# Mutating a minibinder against a bacterial phosphodiesterase

The target was a bacterial 3',5'-cyclic-nucleotide phosphodiesterase.

Target sequence: MKLTVLGCSGGIGSGRHTTCLMVDDDVLIDVGTGVTTLDFDALRRIDHVFLTHAHLDHILGLPLLLDSVGEQRASPVIVHALPEVLAVLEKHLFNWQLWPDFREIPSPDAPWLRFEALQYGQACELGARRFESLPVNHVVPACGYRVAVPAGSLVFSGDTTRSEAFVAALNAIPDLRHLIIETSFENALADVARASRHHWPESLAADLAGLACAPEIWITHLKPGNETAIMDELRAALPQSRLAALAQGQVLEISA

Starting binder sequence: RELTIKEQYYRAVRLRGLAVFNRAVRRDPEVRAELGAEGADIARRVEAILALDPDDIDDDELAALYREWRSFRNRRPSLARLINRHFQ

Computed backbone of the complex, before any changes:
């Protein structure tokens, strides 16, 4: 299993792309501006999208992806998310006001888009890969995702602040190899992070103190311009952790 | 009577898809080589419907032809890849 980081920034600017992770050649986790780095062949191969939550920087590429390649595909793109997230997309995006409802185009019986709810405790199996939604703590309905293969698991937190439920979910995973987890703000902005339910270095360190395993930890969703400051604070708070900033264009593998 | 915004969109999507197929057949020898008898018949009917005045195109006939074309295309993934080059 291969995960390619198409975007991992907490905003845009100076070549930065917002969250879009590609699993192998056929799955996206979130559809931020990073999706724009794919060519038409790669866009056409995307069969499944998993959304962490409905904030714009995580979904804005979805209607554009379908507009670009929907007609060229033999089957719908299937979007998996919490029911509450899918409801937001139906009401506020694919509503014939902001965008046409691609669940009806070119016809309801053979559309470009389908929704499939994925509640906590449910799993989606795509070949040898198992996708599970994980509880997180954000200001809107949100989840993280586990991607499990026989050789191990990768977890992407999505947007979250401190969450006992998330740490408990991580500790239940026997073969956690990679943890992609957000830290959006530096310690000086802890009040902003708390109000928006994002991590700051001290809050992440507090949660990771309860982690029973030792995955590679990849920090994502760093606000543009603050990346070095946030990472310096994280390294100081977590000197024993295998920790690095996630990078645009990076490839993570579970096979070694 | 007047088409709703949804009906206008369905019509536009169907016409665009058929127009791209028609262009691919006309301009691409590799597409023509892969059509077969079924594809050649569909191509002929697509050319005929696109040659009509837009006001004379029956929406039910357009929808049925579009559905038939999609079914044919979906059974022929190699041909579909050739046609997709003409969307760019």
């Amino acid at each position: 299993m291969k995960l390619t980081v198409l975007g991992c920034s907490g905003g845009i600017g100076s070549g930065r792309h917002t969250t879009c992770l590609m699993v192998d050649d056929d799955v996206l986790i979130d559809v931020g501006t990073g999706v724009t780095t794919l060519d038409f062949d790669a866009l056409r191969r995307i069969d499944h999208v998993f959304l962490t939550h409905a904030h714009l920087d995580h979904i804005l590429g979805l209607p554009l992806l379908l507009d670009s390649v929907g007609e060229q595909r033999a089957s719908p793109v299937i979007v998996h998310a919490l029911p509450e997230v899918l409801a937001v997309l139906e009401k506020h995006l694919f509503n014939w006001q902001l965008w046409p409802d691609f669940r009806e185009i070119p016809s309801p019986d053979a559309p470009w888009l389908r929704f499939e709810a994925l509640q906590y405790g449910q799993a989606c199996e795509l070949g040898a890969r198992r996708f599970e939604s994980l509880p997180v703590n954000h200001v809107v309905p949100a989840c993280g995702y586990r991607v499990a293969v026989p050789a191990g698991s990768l977890v992407f937190s999505g947007d979250t602040t401190r969450s006992e439920a998330f740490v408990a979910a991580l500790n239940a995973i026997p073969d956690l190899r990679h943890l992609i987890i957000e830290t959006s703000f530096e310690n000086a902005l802890a009040d902003v992070a708390r109000a928006s339910r994002h991590h700051w270095p001290e809050s992440l360190a507090a949660d990771l103190a309860g982690l029973a395993c030792a995955p590679e930890i990849w920090i994502t969703h760093l606000k543009p311009g603050n990346e070095t400051a946030i990472m310096d604070e994280l390294r100081a708070a977590l000197p024993q952790s295998r920790l690095a900033a996630l990078a645009q264009g990076q490839v993570l593998e579970i096979s070694a | 009577r007047e088409l709703t915004i949804k009906e206008q969109y369905y019509r536009a999507v169907r016409l665009r898809g058929l127009a791209v197929f028609n262009r691919a057949v006309r301009r691409d020898p590799e597409v023509r080589a892969e059509l077969g008898a079924e594809g050649a018949d569909i191509a002929r009917r697509v050319e005929a419907i696109l040659a009509l005045d837009p006001d004379d195109i029956d929406d039910d006939e357009l929808a049925a032809l579009y559905r038939e074309w999609r079914s044919f295309r979906n059974r022929r993934p190699s041909l579909a890849r050739l046609i997709n080059r003409h969307f760019q």

All structures here were predicted by computer, and each outcome was calculated from the modelled interface rather than measured.

## 1. K6→T

In the binder's first helix, K6 lay against target W96 and formed a salt bridge with target E104. With threonine there, the candidate was predicted to bind worse than the starting design, which remained the parent sequence. The model could not place it reliably. Threonine is short and uncharged, so it probably could not replace either interaction.

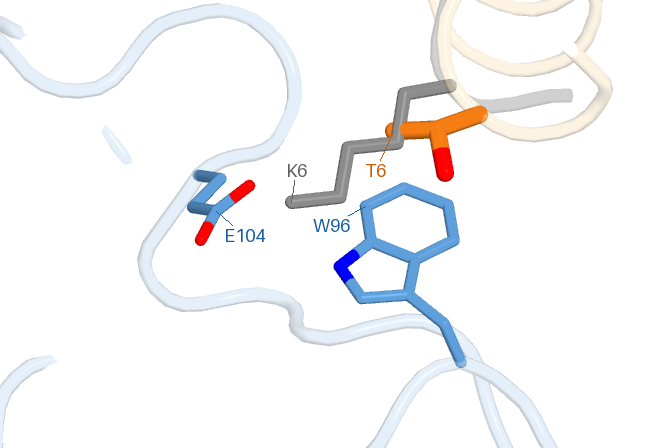
K6→T near target W96 and E104, with the old side chain gray, the new one orange and target residues blue. Only one of the repeated predictions is pictured each time, with dashes for its possible hydrogen bonds; the text follows the consensus of the predictions, so the two can differ.

## 2. Y9→R

One turn along the helix, binder Y9 rested on target W96, P100 and I105. Arginine was expected to hurt and was not kept. The candidate's position on the target was uncertain, but a flexible, charged side chain is plausibly a poor substitute for a ring on this nonpolar patch.

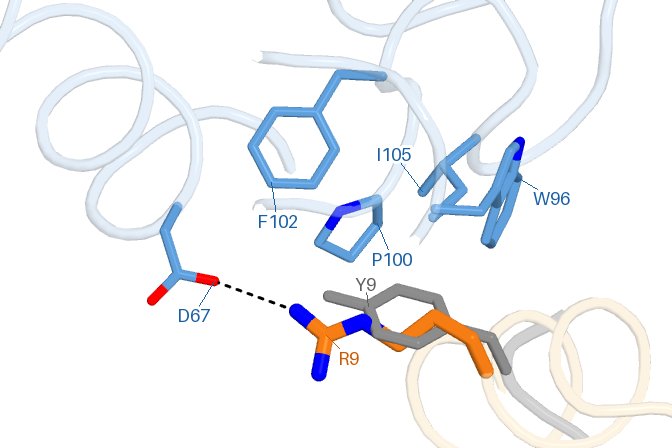
Y9→R with target D67, W96, P100, F102 and I105.

## 3. Y66→A and R70→K

In the binder's fourth helix, Y66 hydrogen-bonded to target E71 and packed against it and P106. Binder R70 formed a salt bridge with E71 and hydrogen-bonded to the target backbone at E71 and R73.

The pair ranked lower and was dropped. No dependable complex emerged. Alanine lacks tyrosine's ring and hydroxyl, and lysine keeps arginine's charge without its branched hydrogen-bonding group, so either mutation could have been responsible.

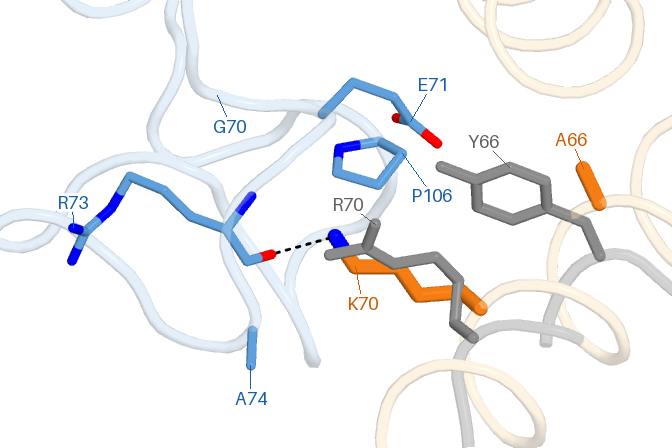
Y66→A and R70→K with target E71, R73 and P106.

## 4. K6→L and R73→E

Binder K6 contacted target W96 and E104, while the binder's own R73, in the fourth helix, leaned on target Q72 and hydrogen-bonded to its backbone. Together, the mutations were predicted to impair binding severely, and the parent sequence stood.

The modelled placement was unreliable. Leucine cannot form a salt bridge, and glutamate would bring negative charge near target E71, but their effects were not separated.

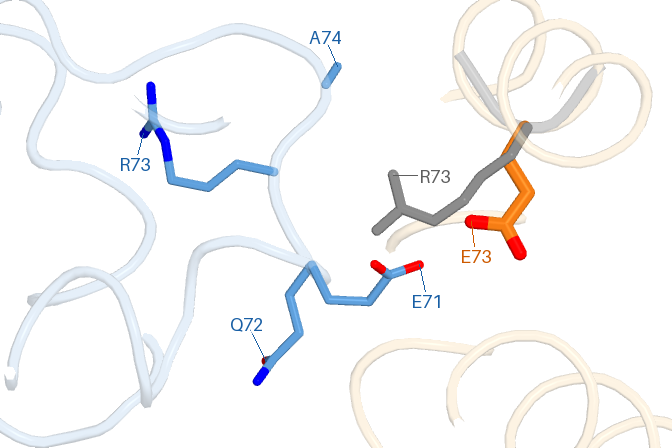
R73→E, overlaid on the parent's pose, with target E71, Q72, R73 and A74.

## 5. Y10→N and V13→Y

On the binder's first helix, Y10 hydrogen-bonded to target E104 and packed against E104 and I105, while V13 touched target I105 and W112. This candidate ranked higher and became the parent sequence.

Binder Y13 kept valine's partners, reached target F102 and hydrogen-bonded to target D67, which also gained a salt bridge from binder R16. N10 only grazed the target loop from E104 to S107. The gains around Y13 may have outweighed that loss, though this candidate alone could not assign the credit.

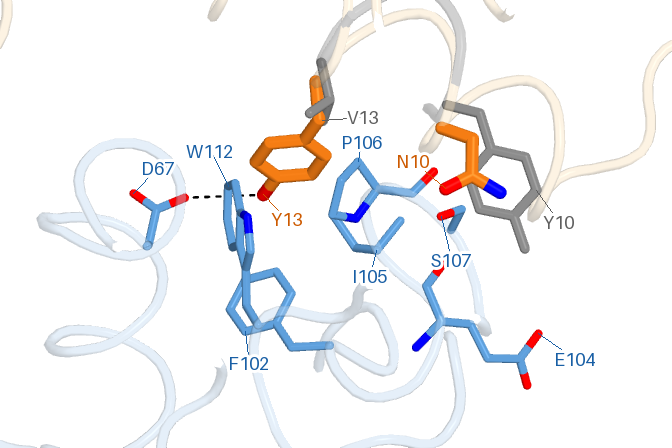
Y10→N and V13→Y with target D67, F102, E104, I105 and W112.

## 6. R16→V

Binder R16, in the first helix, now held target D67 through a salt bridge and a hydrogen bond to its backbone. Valine made the candidate far less likely to bind, by the model, so arginine stayed. No trustworthy arrangement was found. A short hydrocarbon side chain can make neither polar interaction, which suggested that this link to D67 mattered greatly.

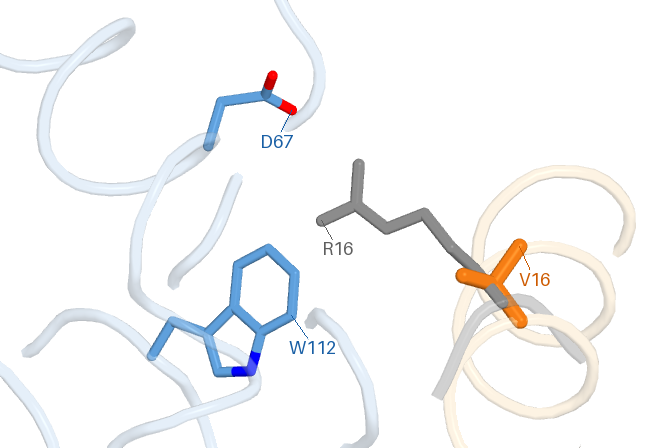
R16→V with target D67 and W112.

## 7. N84→Q and Q88→V

Binder N84, in the fifth helix, touched target R44 and Q72 and hydrogen-bonded to the Q72 backbone. The binder's last residue, Q88, lay against target F40. The double mutation ranked far lower and was discarded.

Its contacts could not be established. Glutamine's extra carbon might have displaced the hydrogen-bonding amide, or valine might have fitted poorly beside F40.

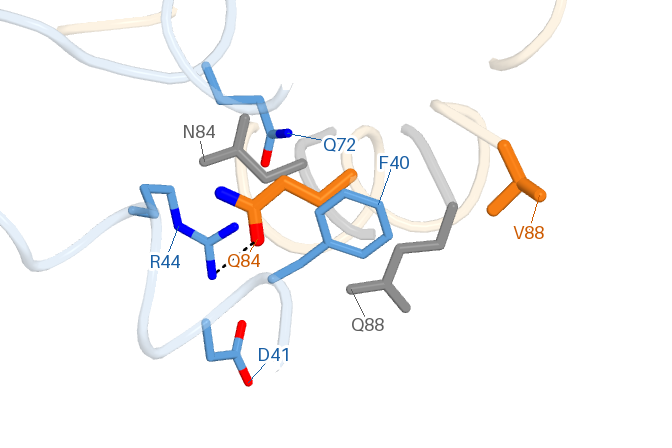
N84→Q and Q88→V with target F40, D41, R44 and Q72.

## 8. Y9→V

In the parent sequence, Y9 packed against target W96 and P100. Valine was predicted to impair binding and was not carried forward. It still touched both residues, and binder N10 now rested on target I105, so the contacts alone did not explain the result. As with arginine at this position, losing the broad aromatic face may have been the cost.

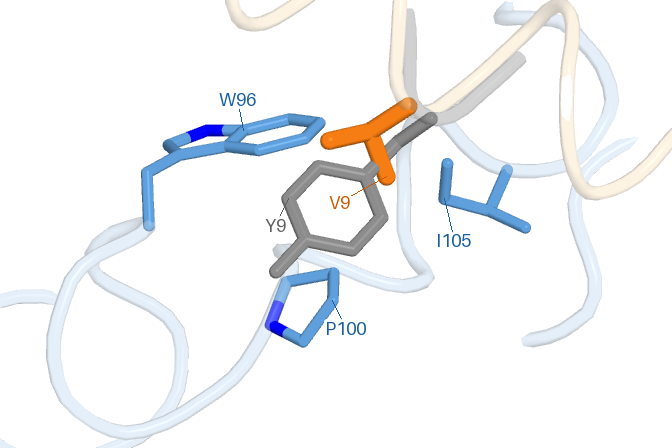
Y9→V with target W96, P100 and I105.

## 9. K6→L and R73→H

Leucine again replaced binder K6, the partner of target W96 and E104, while histidine replaced binder R73 beside target Q72. The candidate was predicted to bind much worse, leaving the parent sequence unchanged.

The model settled on no clear binding mode. Both candidates carrying K6→L had fallen sharply, consistent with a need for the E104 salt bridge, although both had also lost binder R73.

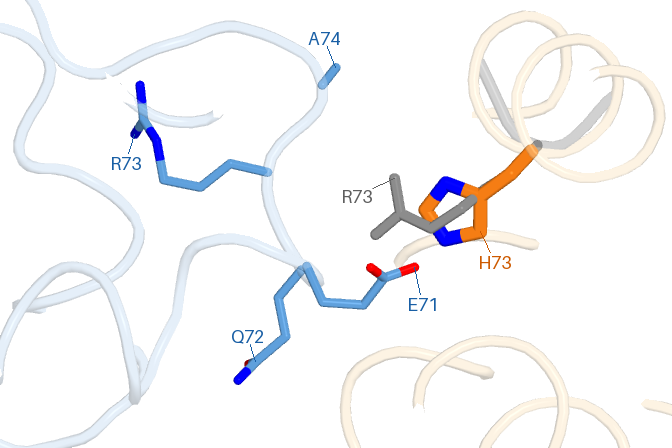
R73→H, overlaid on the parent's pose, with target E71, Q72, R73 and A74.

## 10. R73→Y

Here binder R73, which packed against target Q72 and hydrogen-bonded to its backbone, was mutated alone. Tyrosine ranked lower and was set aside. It preserved both interactions, so the contacts offered no explanation. One possibility, which also fitted the glutamate and histidine candidates, was that positive charge suited the surroundings of target E71.

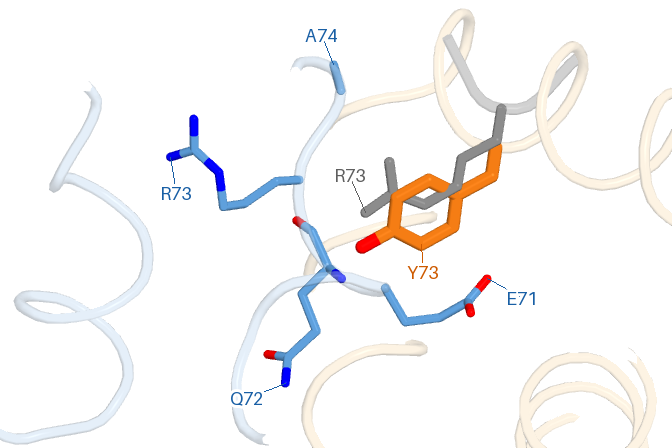
Binder R73→Y with target E71, Q72, R73 and A74.

## 11. N10→Y

Binder N10, which only brushed the target loop from E104 to S107, was returned to tyrosine. This was predicted to improve binding, and the candidate became the parent sequence.

Y10 regained its hydrogen bond to target E104 and its packing against E104 and I105, probably through its longer reach. Binder Y13 also touched target P100. Only V13→Y now differed from the start, so the gain in candidate 5 could be traced to that mutation, which had masked a cost at position 10.

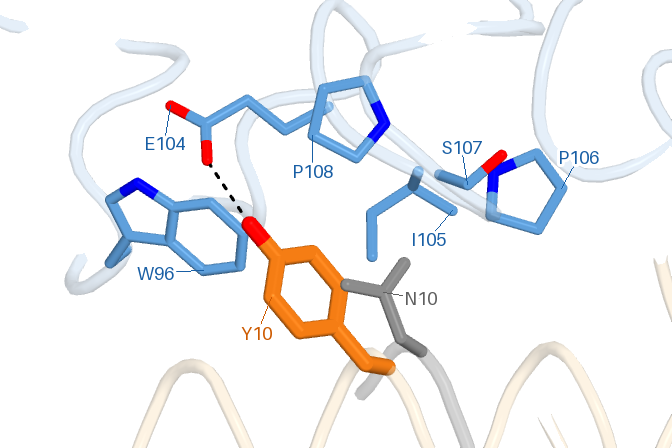
N10→Y with target W96 and the loop from E104 to P108.

## 12. Y66→R and F87→V

Binder Y66 hydrogen-bonded to target E71 and lay against E71 and P106. In the binder's fifth helix, F87 covered target E71 and Q72. Replacing both rings was expected to hurt, and neither mutation was kept.

R66 formed a salt bridge with E71 and still touched P106, while V87 reached only Q72. Binder W69 gained contact with E71, but both mutated positions stopped packing against it, a loss the salt bridge perhaps could not offset.

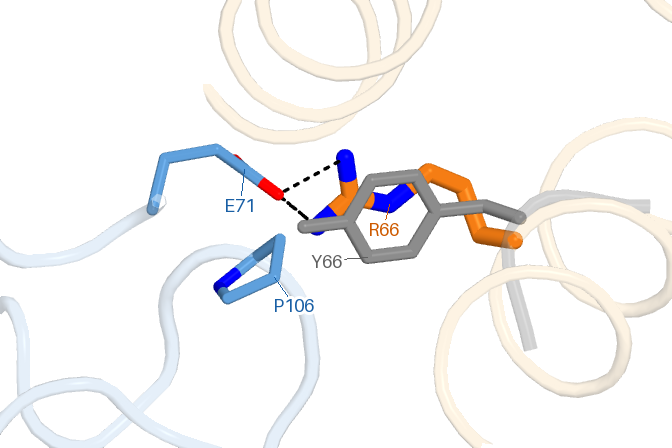
Y66→R with target E71 and P106.

## 13. R14→K

From the first helix, binder R14 hydrogen-bonded to the backbone of target P106. Lysine left the ranking essentially unchanged, and the parent sequence was retained. K14 made the same bond, and binder Y13 gained contact with P106. Either long, positively charged donor apparently served here.

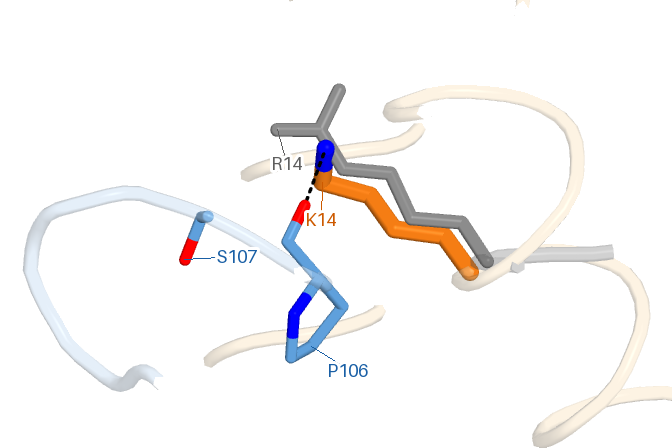
R14→K with target P106 and S107.

## 14. R14→L and R73→Y

Both binder arginines hydrogen-bonded to the target backbone, R14 at P106 and R73 at Q72, against which it also packed. By the model, this candidate was less likely to bind, and it was dropped.

L14 touched P106 without the bond, and Y73 only skimmed target E71 and Q72, although binder Y10 gained a bond to the backbone of target E104. Since R73→Y had already ranked lower alone, leucine's share was unclear.

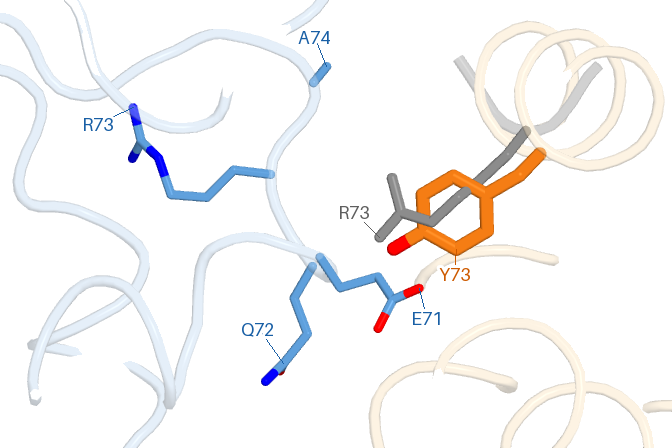
Binder R73→Y beside target E71, Q72, R73 and A74.

## 15. Y10→R and F87→W

Binder Y10 hydrogen-bonded to target E104 and rested on E104 and I105, while binder F87 contacted target E71 and Q72. The candidate ranked about level with the parent sequence, which stayed in place.

R10 formed a salt bridge with E104, bonded to its backbone and touched target I105 and P108. W87 kept phenylalanine's partners. Both mutations may have been tolerated, or their effects may have cancelled.

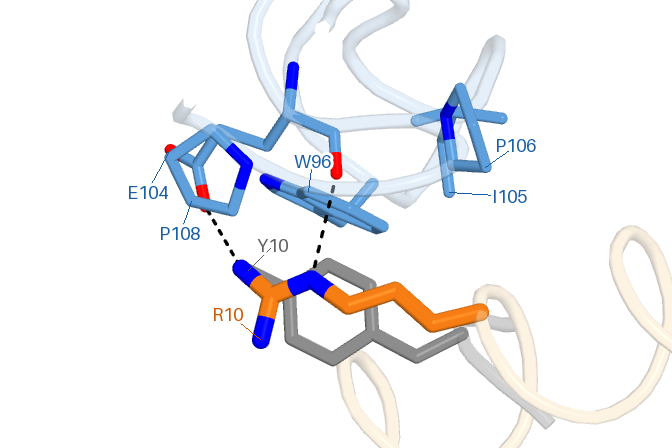
Y10→R with target E104, I105 and P108.

## 16. D59→L and W69→Y

In the binder's fourth helix, D59 had no consistent contact with the target, and W69 only grazed target E71. The pair was expected to help, and both mutations were kept.

L59 likewise found no regular partner, and Y69 remained marginal to E71. Binder R70 now packed against E71, while binder R73 stopped packing against target Q72. These shifts did not clearly explain the gain, and neither mutation could be credited alone.

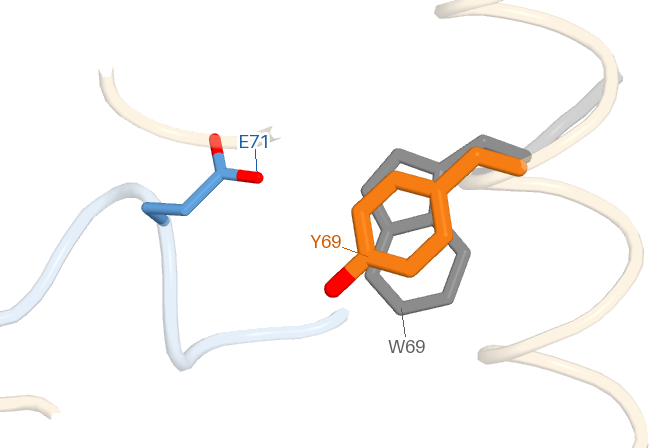
W69→Y with target E71.

## The final design and what the target favored

Candidate 16 was the best overall. It carried V13→Y, D59→L and W69→Y, had a confidently modelled interface and was predicted to bind far better than the start.

Final binder sequence: RELTIKEQYYRAYRLRGLAVFNRAVRRDPEVRAELGAEGADIARRVEAILALDPDDIDLDELAALYREYRSFRNRRPSLARLINRHFQ

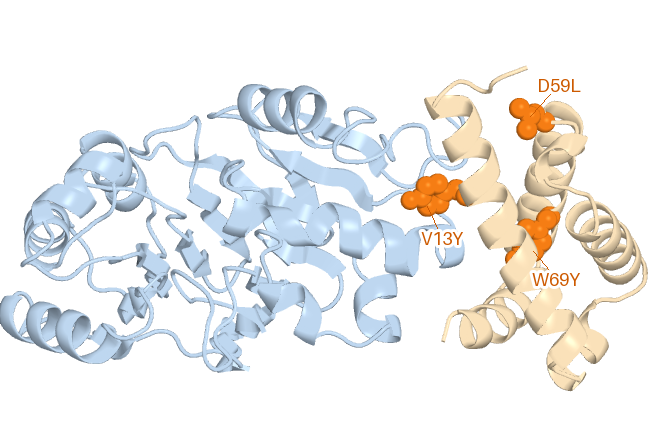
The final complex, with the target pale blue, the binder pale orange and side chains that differ from the start as orange spheres.

On the binder's first helix, the predictions favored aromatic rings against the target's nonpolar loop residues, flanked by positive charges. Tyrosine suited position 9, against target W96 and P100, and position 13, where it combined broad packing with a hydrogen bond to target D67. Binder K6 and R16 supplied salt bridges to target E104 and D67, respectively. Position 10 favored a side chain long enough to engage target E104 and I105, and position 14 accepted arginine or lysine.

Around target E71 and Q72, the predictions favored keeping the binder's rings at 66 and 87, arginines at 70 and 73, and asparagine at 84, though only position 73 was mutated alone. Binder L59 and Y69 were favored as a pair.

The predictions argued against removing the positive charges at binder positions 6, 16 and 73, replacing the ring at 9, or shortening position 10 to asparagine. Even mutations that preserved the same contacts, such as Y9→V and R73→Y, could rank lower.